# Minibinder mutations against a Rieske domain-containing protein

The target is a Rieske domain-containing protein from a Poribacteria bacterium.

Target sequence: MSDYTTVTKTSAIREGRGKAFTINGRRIAIFNENGEFCAVDNTCPHALGSLGRGRIRNGIAVCPVHGYAYDTKTGECQTDPRLRVRTYPVIVEDEEIKVEVKSDA

Starting binder sequence: GPLSPEEEEDRREDREFAREMKDWLREVLREMPDLSERDRRRIRRVLRLMERMPPSAVVEFVMTPEMIRFIAHLHRQ

This is the structural model for those sequences.
Amino acid sequence: MSDYTTVTKTSAIREGRGKAFTINGRRIAIFNENGEFCAVDNTCPHALGSLGRGRIRNGIAVCPVHGYAYDTKTGECQTDPRLRVRTYPVIVEDEEIKVEVKSDA
Amino acid sequence: GPLSPEEEEDRREDREFAREMKDWLREVLREMPDLSERDRRRIRRVLRLMERMPPSAVVEFVMTPEMIRFIAHLHRQ
């Protein structure tokens, strides 16, 4: 696994919720939906809110600041199609969440 | 028995999410003079419903497809 970083245990992020982490210098939000984990940029590009303080349902993460909604598979903003967030590969091994954040070249 | 640290954090996060959403909707009513009367009535109705909900229910309500679409509609005004 190239740039995968062990971030936290699966138990640290409760169902339907997210948490923000700093991984390789980037602020990343990780969400738990039905025991499946996804990762996106933590900073909401609309008003710079923390997506990790938001909620996830049906693959959509909603920022608590003004309710901006993002598809966590594509990164596309459902509220304003001009906005997006980056998504990151996630794997789970031995109840540990690992996220790939490639080094910039 | 008492709530675990994780359950306490969940309740705090729900309260914060619900408060921020209600505060934003109140701000929309106050700060958007060109908002249609239909939209104003709908925001007032939504706020009245949220006033009767515990924070966790407010979160669930905001996460419905109907509310996500309504919030997007308000941002396009």

All structures and changes in binding described here are computed predictions, not measurements.

## Candidate 1: Glu13 to Phe and Glu60 to Pro

Were the binder to take on Glu13 to Phe and Glu60 to Pro, the predicted result would be a large loss of binding. In the starting design, Glu13 in helix 1 forms a salt bridge with target Arg17, and Glu60 in helix 3 forms another with target Arg57. The mutant cannot be placed reliably on the target, so its contacts are unknown. Losing the acids may matter, and proline may distort helix 3, but these effects cannot be separated. The starting design stays.

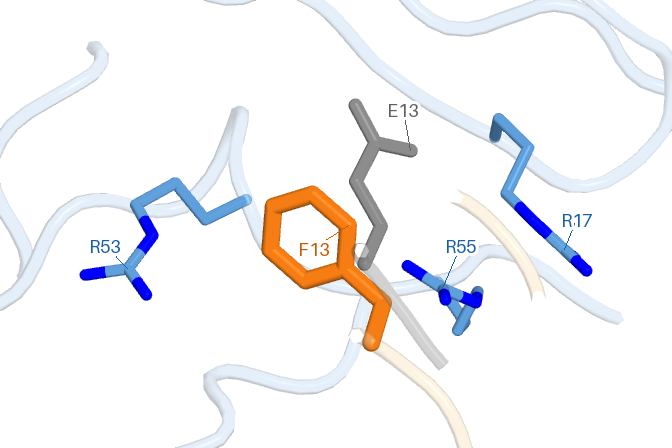
Glu13 to Phe, with the old side chain in gray, the new one in orange, and target Arg17, Arg53 and Arg55 in blue. Throughout, dashed lines are the polar contacts of just the one model drawn; the text goes by what most predictions agree on, which may be fewer bonds.

## Candidate 2: Ala72 to His

The Ala72 to His variant, modelled in complex with the target, is seemingly a weaker binder. Ala72 in helix 4 rests against Thr79 in a target loop. Histidine keeps that contact, adds a hydrogen bond to it and reaches target Gln78, while binder Met63 gains a backbone hydrogen bond to target Arg57. These added contacts do not explain the loss, and alanine is retained.

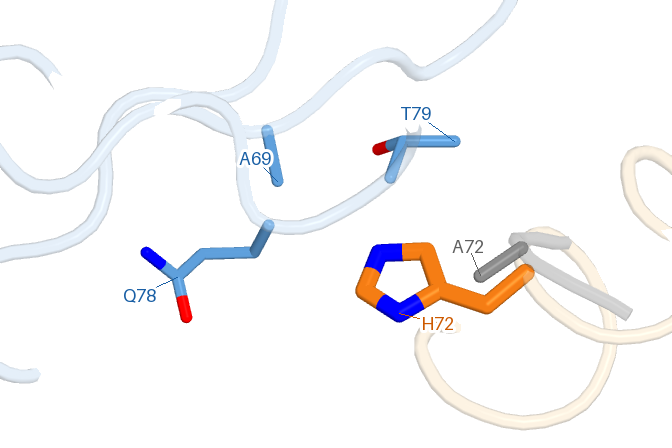
Ala72 to His, beside target Ala69, Gln78 and Thr79.

## Candidate 3: Phe17 to Met

If the binder is edited by changing Phe17 to Met, it is predicted to bind more strongly. Phe17 in helix 1 lies against target Gly54, Arg55 and Pro64, whereas methionine settles on target Val62 and Pro64. A flexible, nonpolar chain may fit this hydrophobic patch better than a rigid ring. Binder Met21 also gains contact with target His66, although binder Asp10 and Glu20 lose their packing against target Arg14 and Pro64, respectively. This becomes the best design so far.

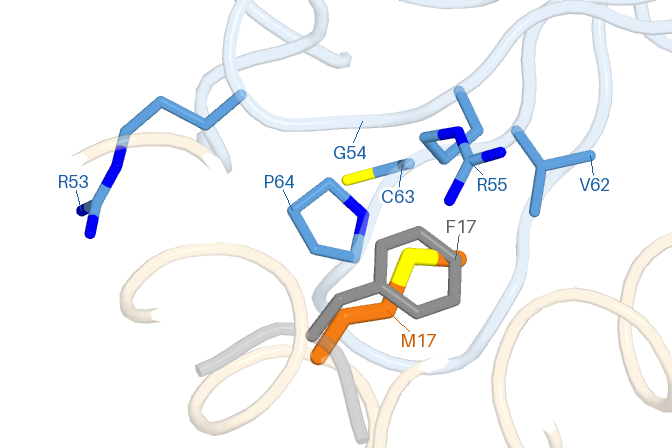
Phe17 to Met, with target residues including Gly54, Arg55, Val62 and Pro64.

## Candidate 4: Met63 to Gln

Were the binder to take on Met63 to Gln, a large loss of binding would be expected. Met63 in helix 3 spans Arg55, Ile56, Arg57 and Val62 on the target's strands. Glutamine keeps only the arginines, and binder Ile68 and His75 lose contact with target Val62 and Thr79, respectively. Glutamine is similar in length to methionine, so its polar amide is the likely problem on this nonpolar surface. Met63 stays.

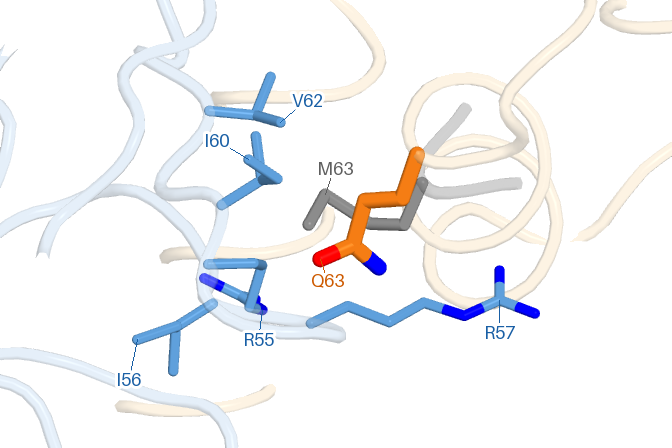
Met63 to Gln, facing target Arg55, Ile56, Arg57, Ile60 and Val62.

## Candidate 5: Glu6 to Arg

Modelled with the target, the Glu6 to Arg variant appears to be a weaker binder. Glu6, early in helix 1, only grazes target Arg14. Arginine lies against that residue and hydrogen bonds to the backbone of target Ser11, but it also brings positive charges close together. Repulsion plausibly outweighs the new bond, and binder Met17 loses contact with target Val62 as well. The mutation is dropped.

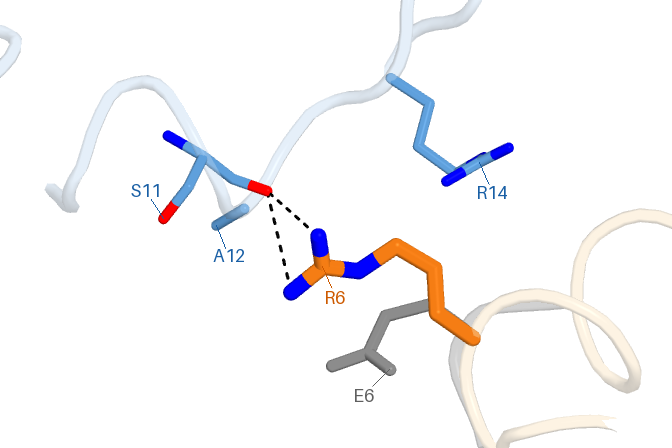
Glu6 to Arg, near target Ser11, Ala12 and Arg14.

## Candidate 6: Trp24 to Phe

If the binder is edited by changing Trp24 to Phe, it is expected to bind about as strongly. Either ring at this helix 1 position rests against target His66, which suggests that the contact needs neither the extra size nor the ring nitrogen of tryptophan. The best design so far keeps Trp24.

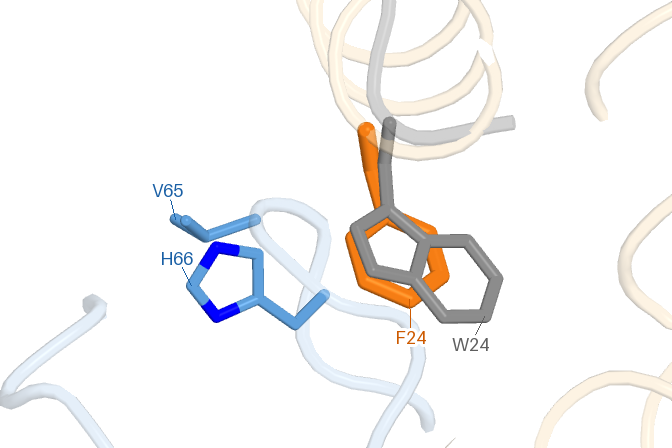
Trp24 to Phe, beside target Val65 and His66.

## Candidate 7: Glu20 to His

Were the binder to take on Glu20 to His, the result would be an improvement in predicted binding. Glu20 in helix 1 makes only glancing contact with target Pro64. Histidine sits against the neighbouring Val65, and binder Glu13 gains packing against target Arg53. A largely uncharged ring probably suits this nonpolar stretch of loop better than a carboxylate does. His20 is carried forward with Met17.

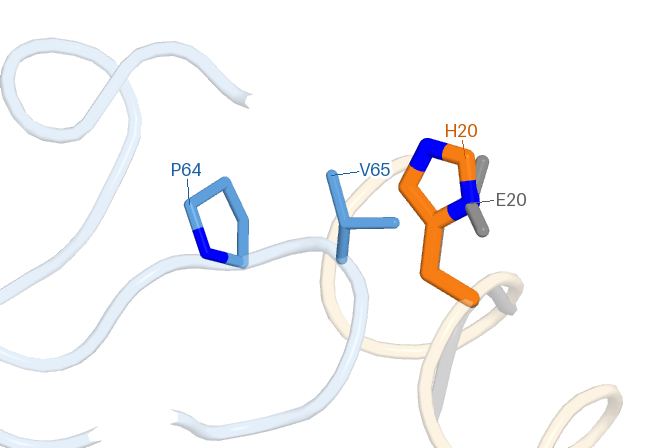
Glu20 to His, next to target Pro64 and Val65.

## Candidate 8: Ile68 to Trp and Arg76 to Gln

The variant with Ile68 to Trp and Arg76 to Gln, modelled on the target, is seemingly a much weaker binder. Both positions are in helix 4. Ile68 contacts target Val62, but tryptophan lies against target Gln78 instead. Arg76 hydrogen bonds to the backbone of target Gln78 and Thr79, while glutamine reaches only Thr79. Farther away, binder Asp10 loses its backbone hydrogen bond to target Arg17. The bulky ring may shift the whole binder, although neither mutation is tested alone. Both are dropped.

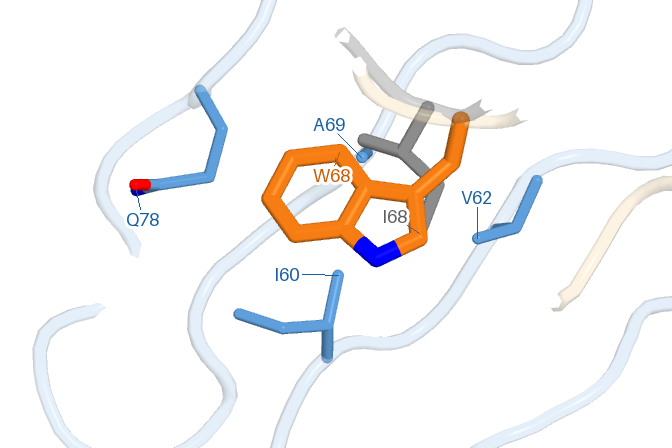
Ile68 to Trp, with target Ile60, Val62, Ala69 and Gln78.

## Candidate 9: Met21 to Asn and Thr64 to Met

If the binder receives Met21 to Asn and Thr64 to Met, it is predicted to bind less strongly. Met21 in helix 1 covers target His66 and Gly67, whereas the shorter, polar asparagine merely brushes target Pro64. Binder position 64, in a loop, has only marginal contact with target Arg57 with either side chain. Lost packing at position 21 is the likelier cause, though the pairing leaves this unproven. Neither mutation is kept.

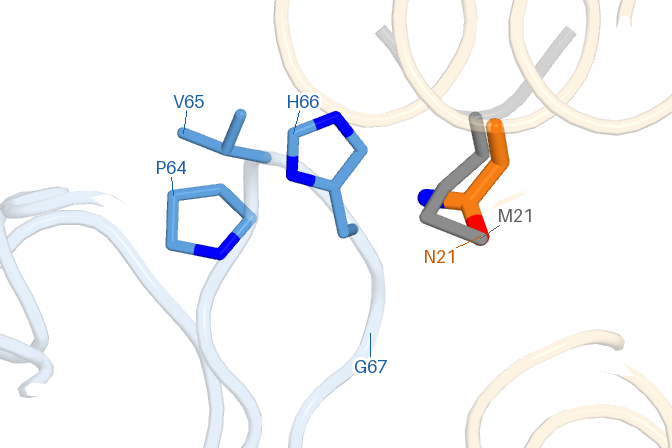
Met21 to Asn, alongside target Pro64, Val65, His66 and Gly67.

## Candidate 10: Glu60 to Gln

Were the binder to take on Glu60 to Gln, the computed result would be a loss of binding. In the best design so far, this helix 3 glutamate forms a salt bridge with target Arg55. Glutamine loses the bridge and only skims target Arg57, while binder Glu13 loses its packing against target Arg53. Because the mutation removes charge with little change in shape, the charge appears to matter beside these arginines. Glu60 stays.

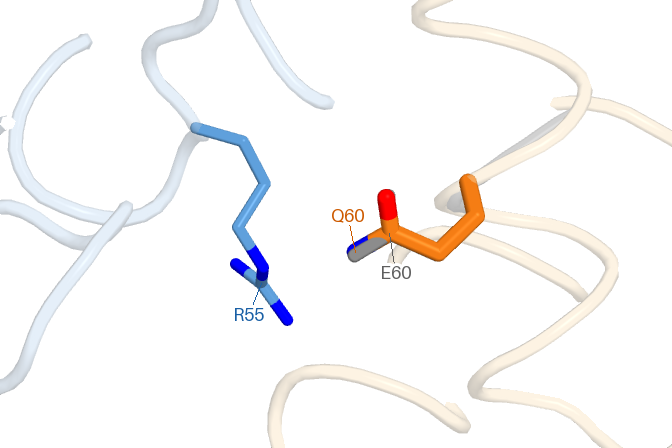
Glu60 to Gln, near target Arg55.

## Candidate 11: Glu6 to Leu and Arg11 to Ala

The variant with Glu6 to Leu and Arg11 to Ala, modelled in the complex, is seemingly a stronger binder. Where Glu6 hardly reaches target Arg14, leucine nestles against both Ala12 and Arg14, and binder Asp10 also gains packing against that arginine. Leucine may supply nonpolar contact without the repulsion inferred for arginine at position 6.

Binder position 11, also in helix 1, has no lasting target contact before or after. Removing its positive charge could still help near an arginine-rich surface, so neither mutation can take sole credit. Both join the best design so far.

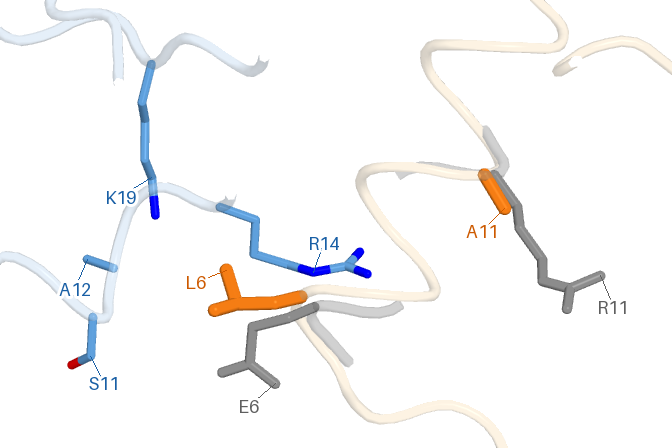
Glu6 to Leu and Arg11 to Ala, with target Ser11, Ala12, Arg14 and Lys19.

## Candidate 12: Met17 to Tyr

If the binder is edited by changing Met17 to Tyr, it is expected to bind far less strongly. Tyrosine keeps methionine's contact with target Pro64 but gives up Val62. Along the same helix, Leu6 loses target Ala12, and Glu13 loses its packing and salt bridge with target Arg53. Phenylalanine here also misses target Val62, suggesting that aromatic rings fit this site less well and that tyrosine may displace helix 1. Met17 is retained.

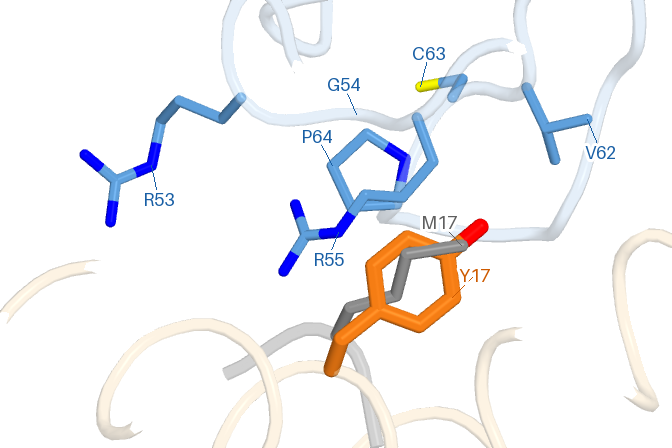
Met17 to Tyr, with target residues including Arg53, Val62 and Pro64.

## Candidate 13: Arg76 to Ala

Were the binder to take on Arg76 to Ala, predicted binding would be essentially unchanged. Arg76 in helix 4 hydrogen bonds to the backbone of target Thr79, while alanine makes no persistent contact. That bond seems to contribute little overall, perhaps because water can replace it. The best design so far keeps Arg76.

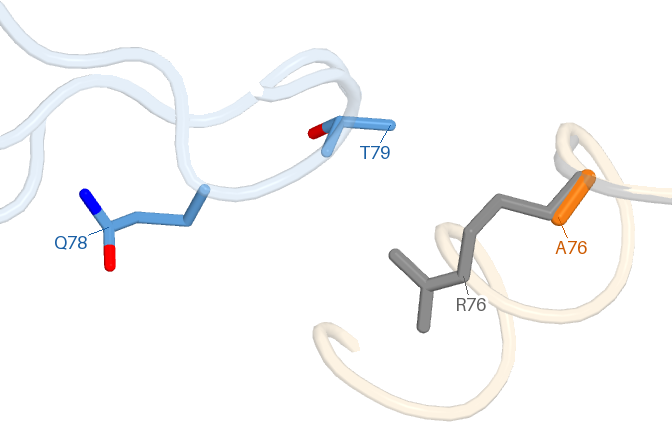
Arg76 to Ala, beside target Gln78 and Thr79.

## Candidate 14: Glu13 to Tyr

The Glu13 to Tyr variant, modelled with the target, seems little different as a binder. Tyrosine loses the salt bridge with target Arg53 but still lies against it, and binder Glu7 gains contact with target Arg14. Packing may make up for the missing charge. Tolerance of a ring here hints that proline is the larger problem in candidate 1, although the surrounding design differs. Glu13 stays.

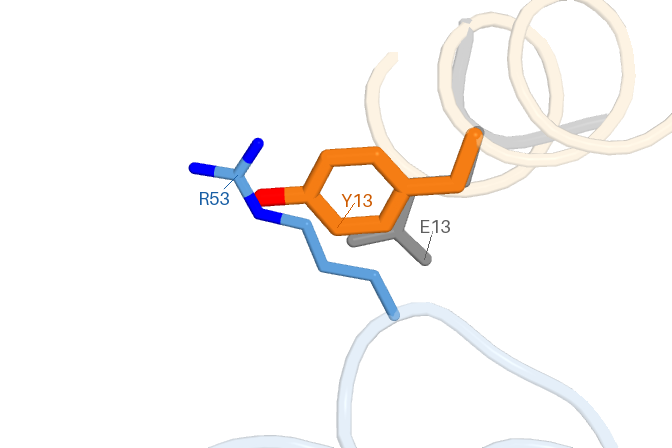
Glu13 to Tyr, next to target Arg53.

## Candidate 15: Met63 to Gln and Ala72 to Ser

If the binder receives Met63 to Gln and Ala72 to Ser, it is predicted to bind much less strongly. Glutamine again loses target Ile56 and Val62, while serine preserves alanine's contact with target Thr79. Binder His20 and Ile68 also come away from target Pro64 and Val62, respectively. The resemblance to candidate 4 points to position 63, leaving the effect of serine uncertain. Both mutations are dropped.

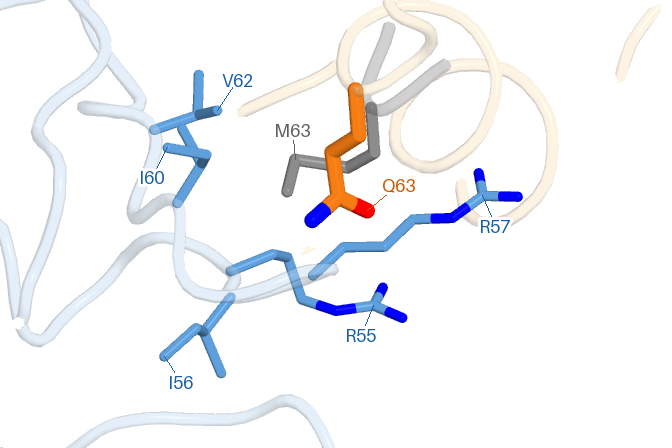
Met63 to Gln, near target Arg55, Ile56, Arg57, Ile60 and Val62.

## Candidate 16: Glu9 to Gln

Were the binder to take on Glu9 to Gln, no appreciable change in binding would be expected. Glu9 in helix 1 scarcely meets target Lys19, and glutamine has no consistent partner. Unlike binder Glu60, this acid has no salt bridge to lose, which may explain the tolerance. The mutation is not carried forward.

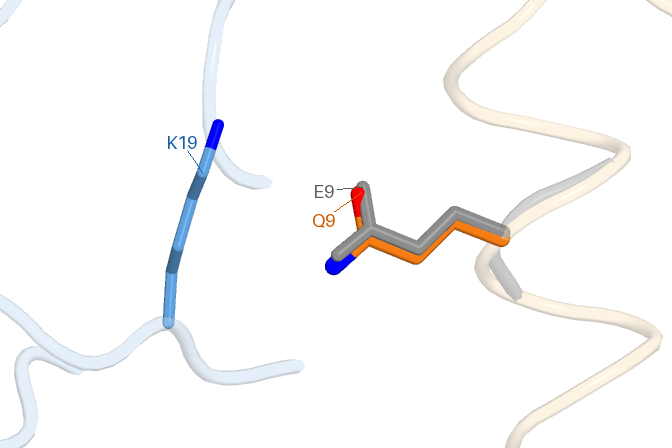
Glu9 to Gln, with target Lys19.

## Candidate 17: Met63 to Gln

The Met63 to Gln variant of the best design so far, modelled in the complex, is seemingly a far weaker binder. Glutamine holds target Arg55 and Arg57 but loses Ile56 and Val62. Binder Ile68 moves from target Val62 to Ala69, and binder His20 loses target Pro64. This mutation is therefore enough for a large predicted loss without the serine of candidate 15. Met63 stays.

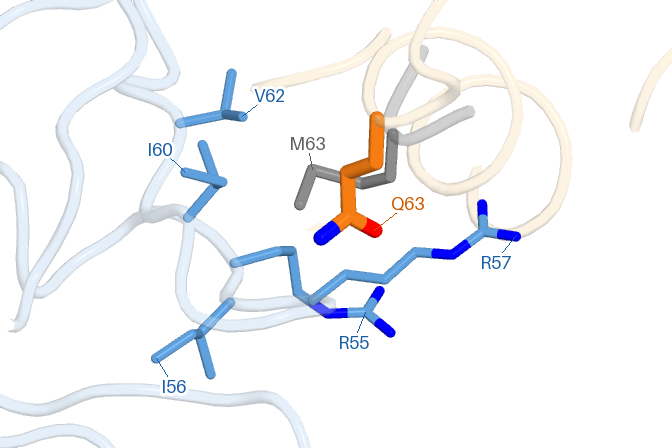
Met63 to Gln, alongside target Arg55, Ile56, Arg57, Ile60 and Val62.

## Candidate 18: Asp10 to Asn

If the binder is edited by changing Asp10 to Asn, it is predicted to bind about as strongly. Asp10 in helix 1 lies against target Arg14 and Arg17 and forms salt bridges with both. Asparagine retains only the packing and backbone hydrogen bond with Arg17, and binder Glu13 loses its bridge to target Arg53. The lost contacts do not account for the even result, though the retained ones may matter more than the charge. Asp10 is kept.

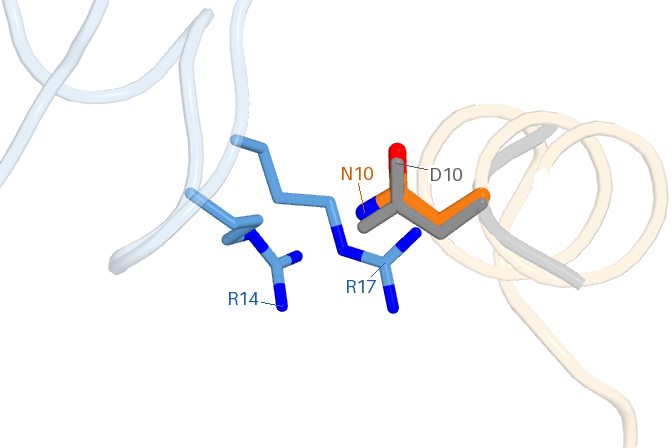
Asp10 to Asn, beside target Arg14 and Arg17.

## The final design

The best design overall is candidate 11, which carries Glu6 to Leu, Arg11 to Ala, Phe17 to Met and Glu20 to His. It is predicted to bind far better than the starting design, and its interface is modelled with confidence.

Final binder sequence: GPLSPLEEEDAREDREMARHMKDWLREVLREMPDLSERDRRRIRRVLRLMERMPPSAVVEFVMTPEMIRFIAHLHRQ

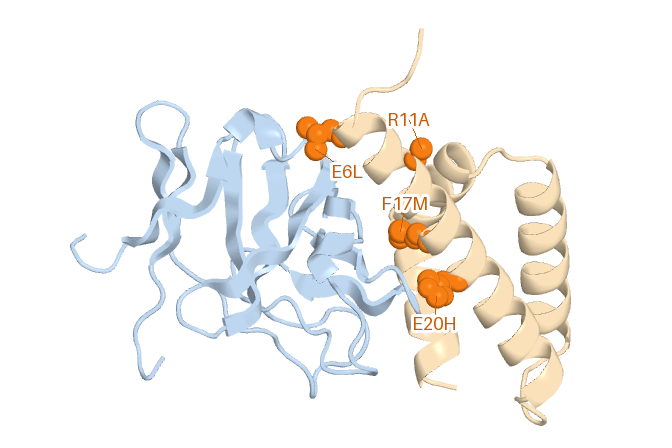
The whole final complex, with the target in pale blue, the binder in pale orange and the side chains that differ from the start as orange spheres.

## What this target wants from a binder

The predictions favor nonpolar packing around target Val62, supplied by binder Met17, Met63 and Ile68. Methionine is preferred over aromatic rings at position 17 and strongly preferred over glutamine at 63. Along target Pro64 to Gly67, they favor histidine at binder position 20 and probably methionine at 21, with either tryptophan or phenylalanine at 24.

Among the acids facing the target's arginines, binder Glu60 has the clearest case for keeping its charge, while positions 10 and 13 each tolerate a neutral replacement. Leucine at 6 together with alanine at 11 is favored, and the side chains at 9 and 76 seem to matter little.

The predictions argue against arginine at binder position 6, next to target Arg14, and against histidine in place of the small Ala72. Proline at 60, tryptophan at 68 and asparagine at 21 also look best avoided, although each appears only alongside another mutation.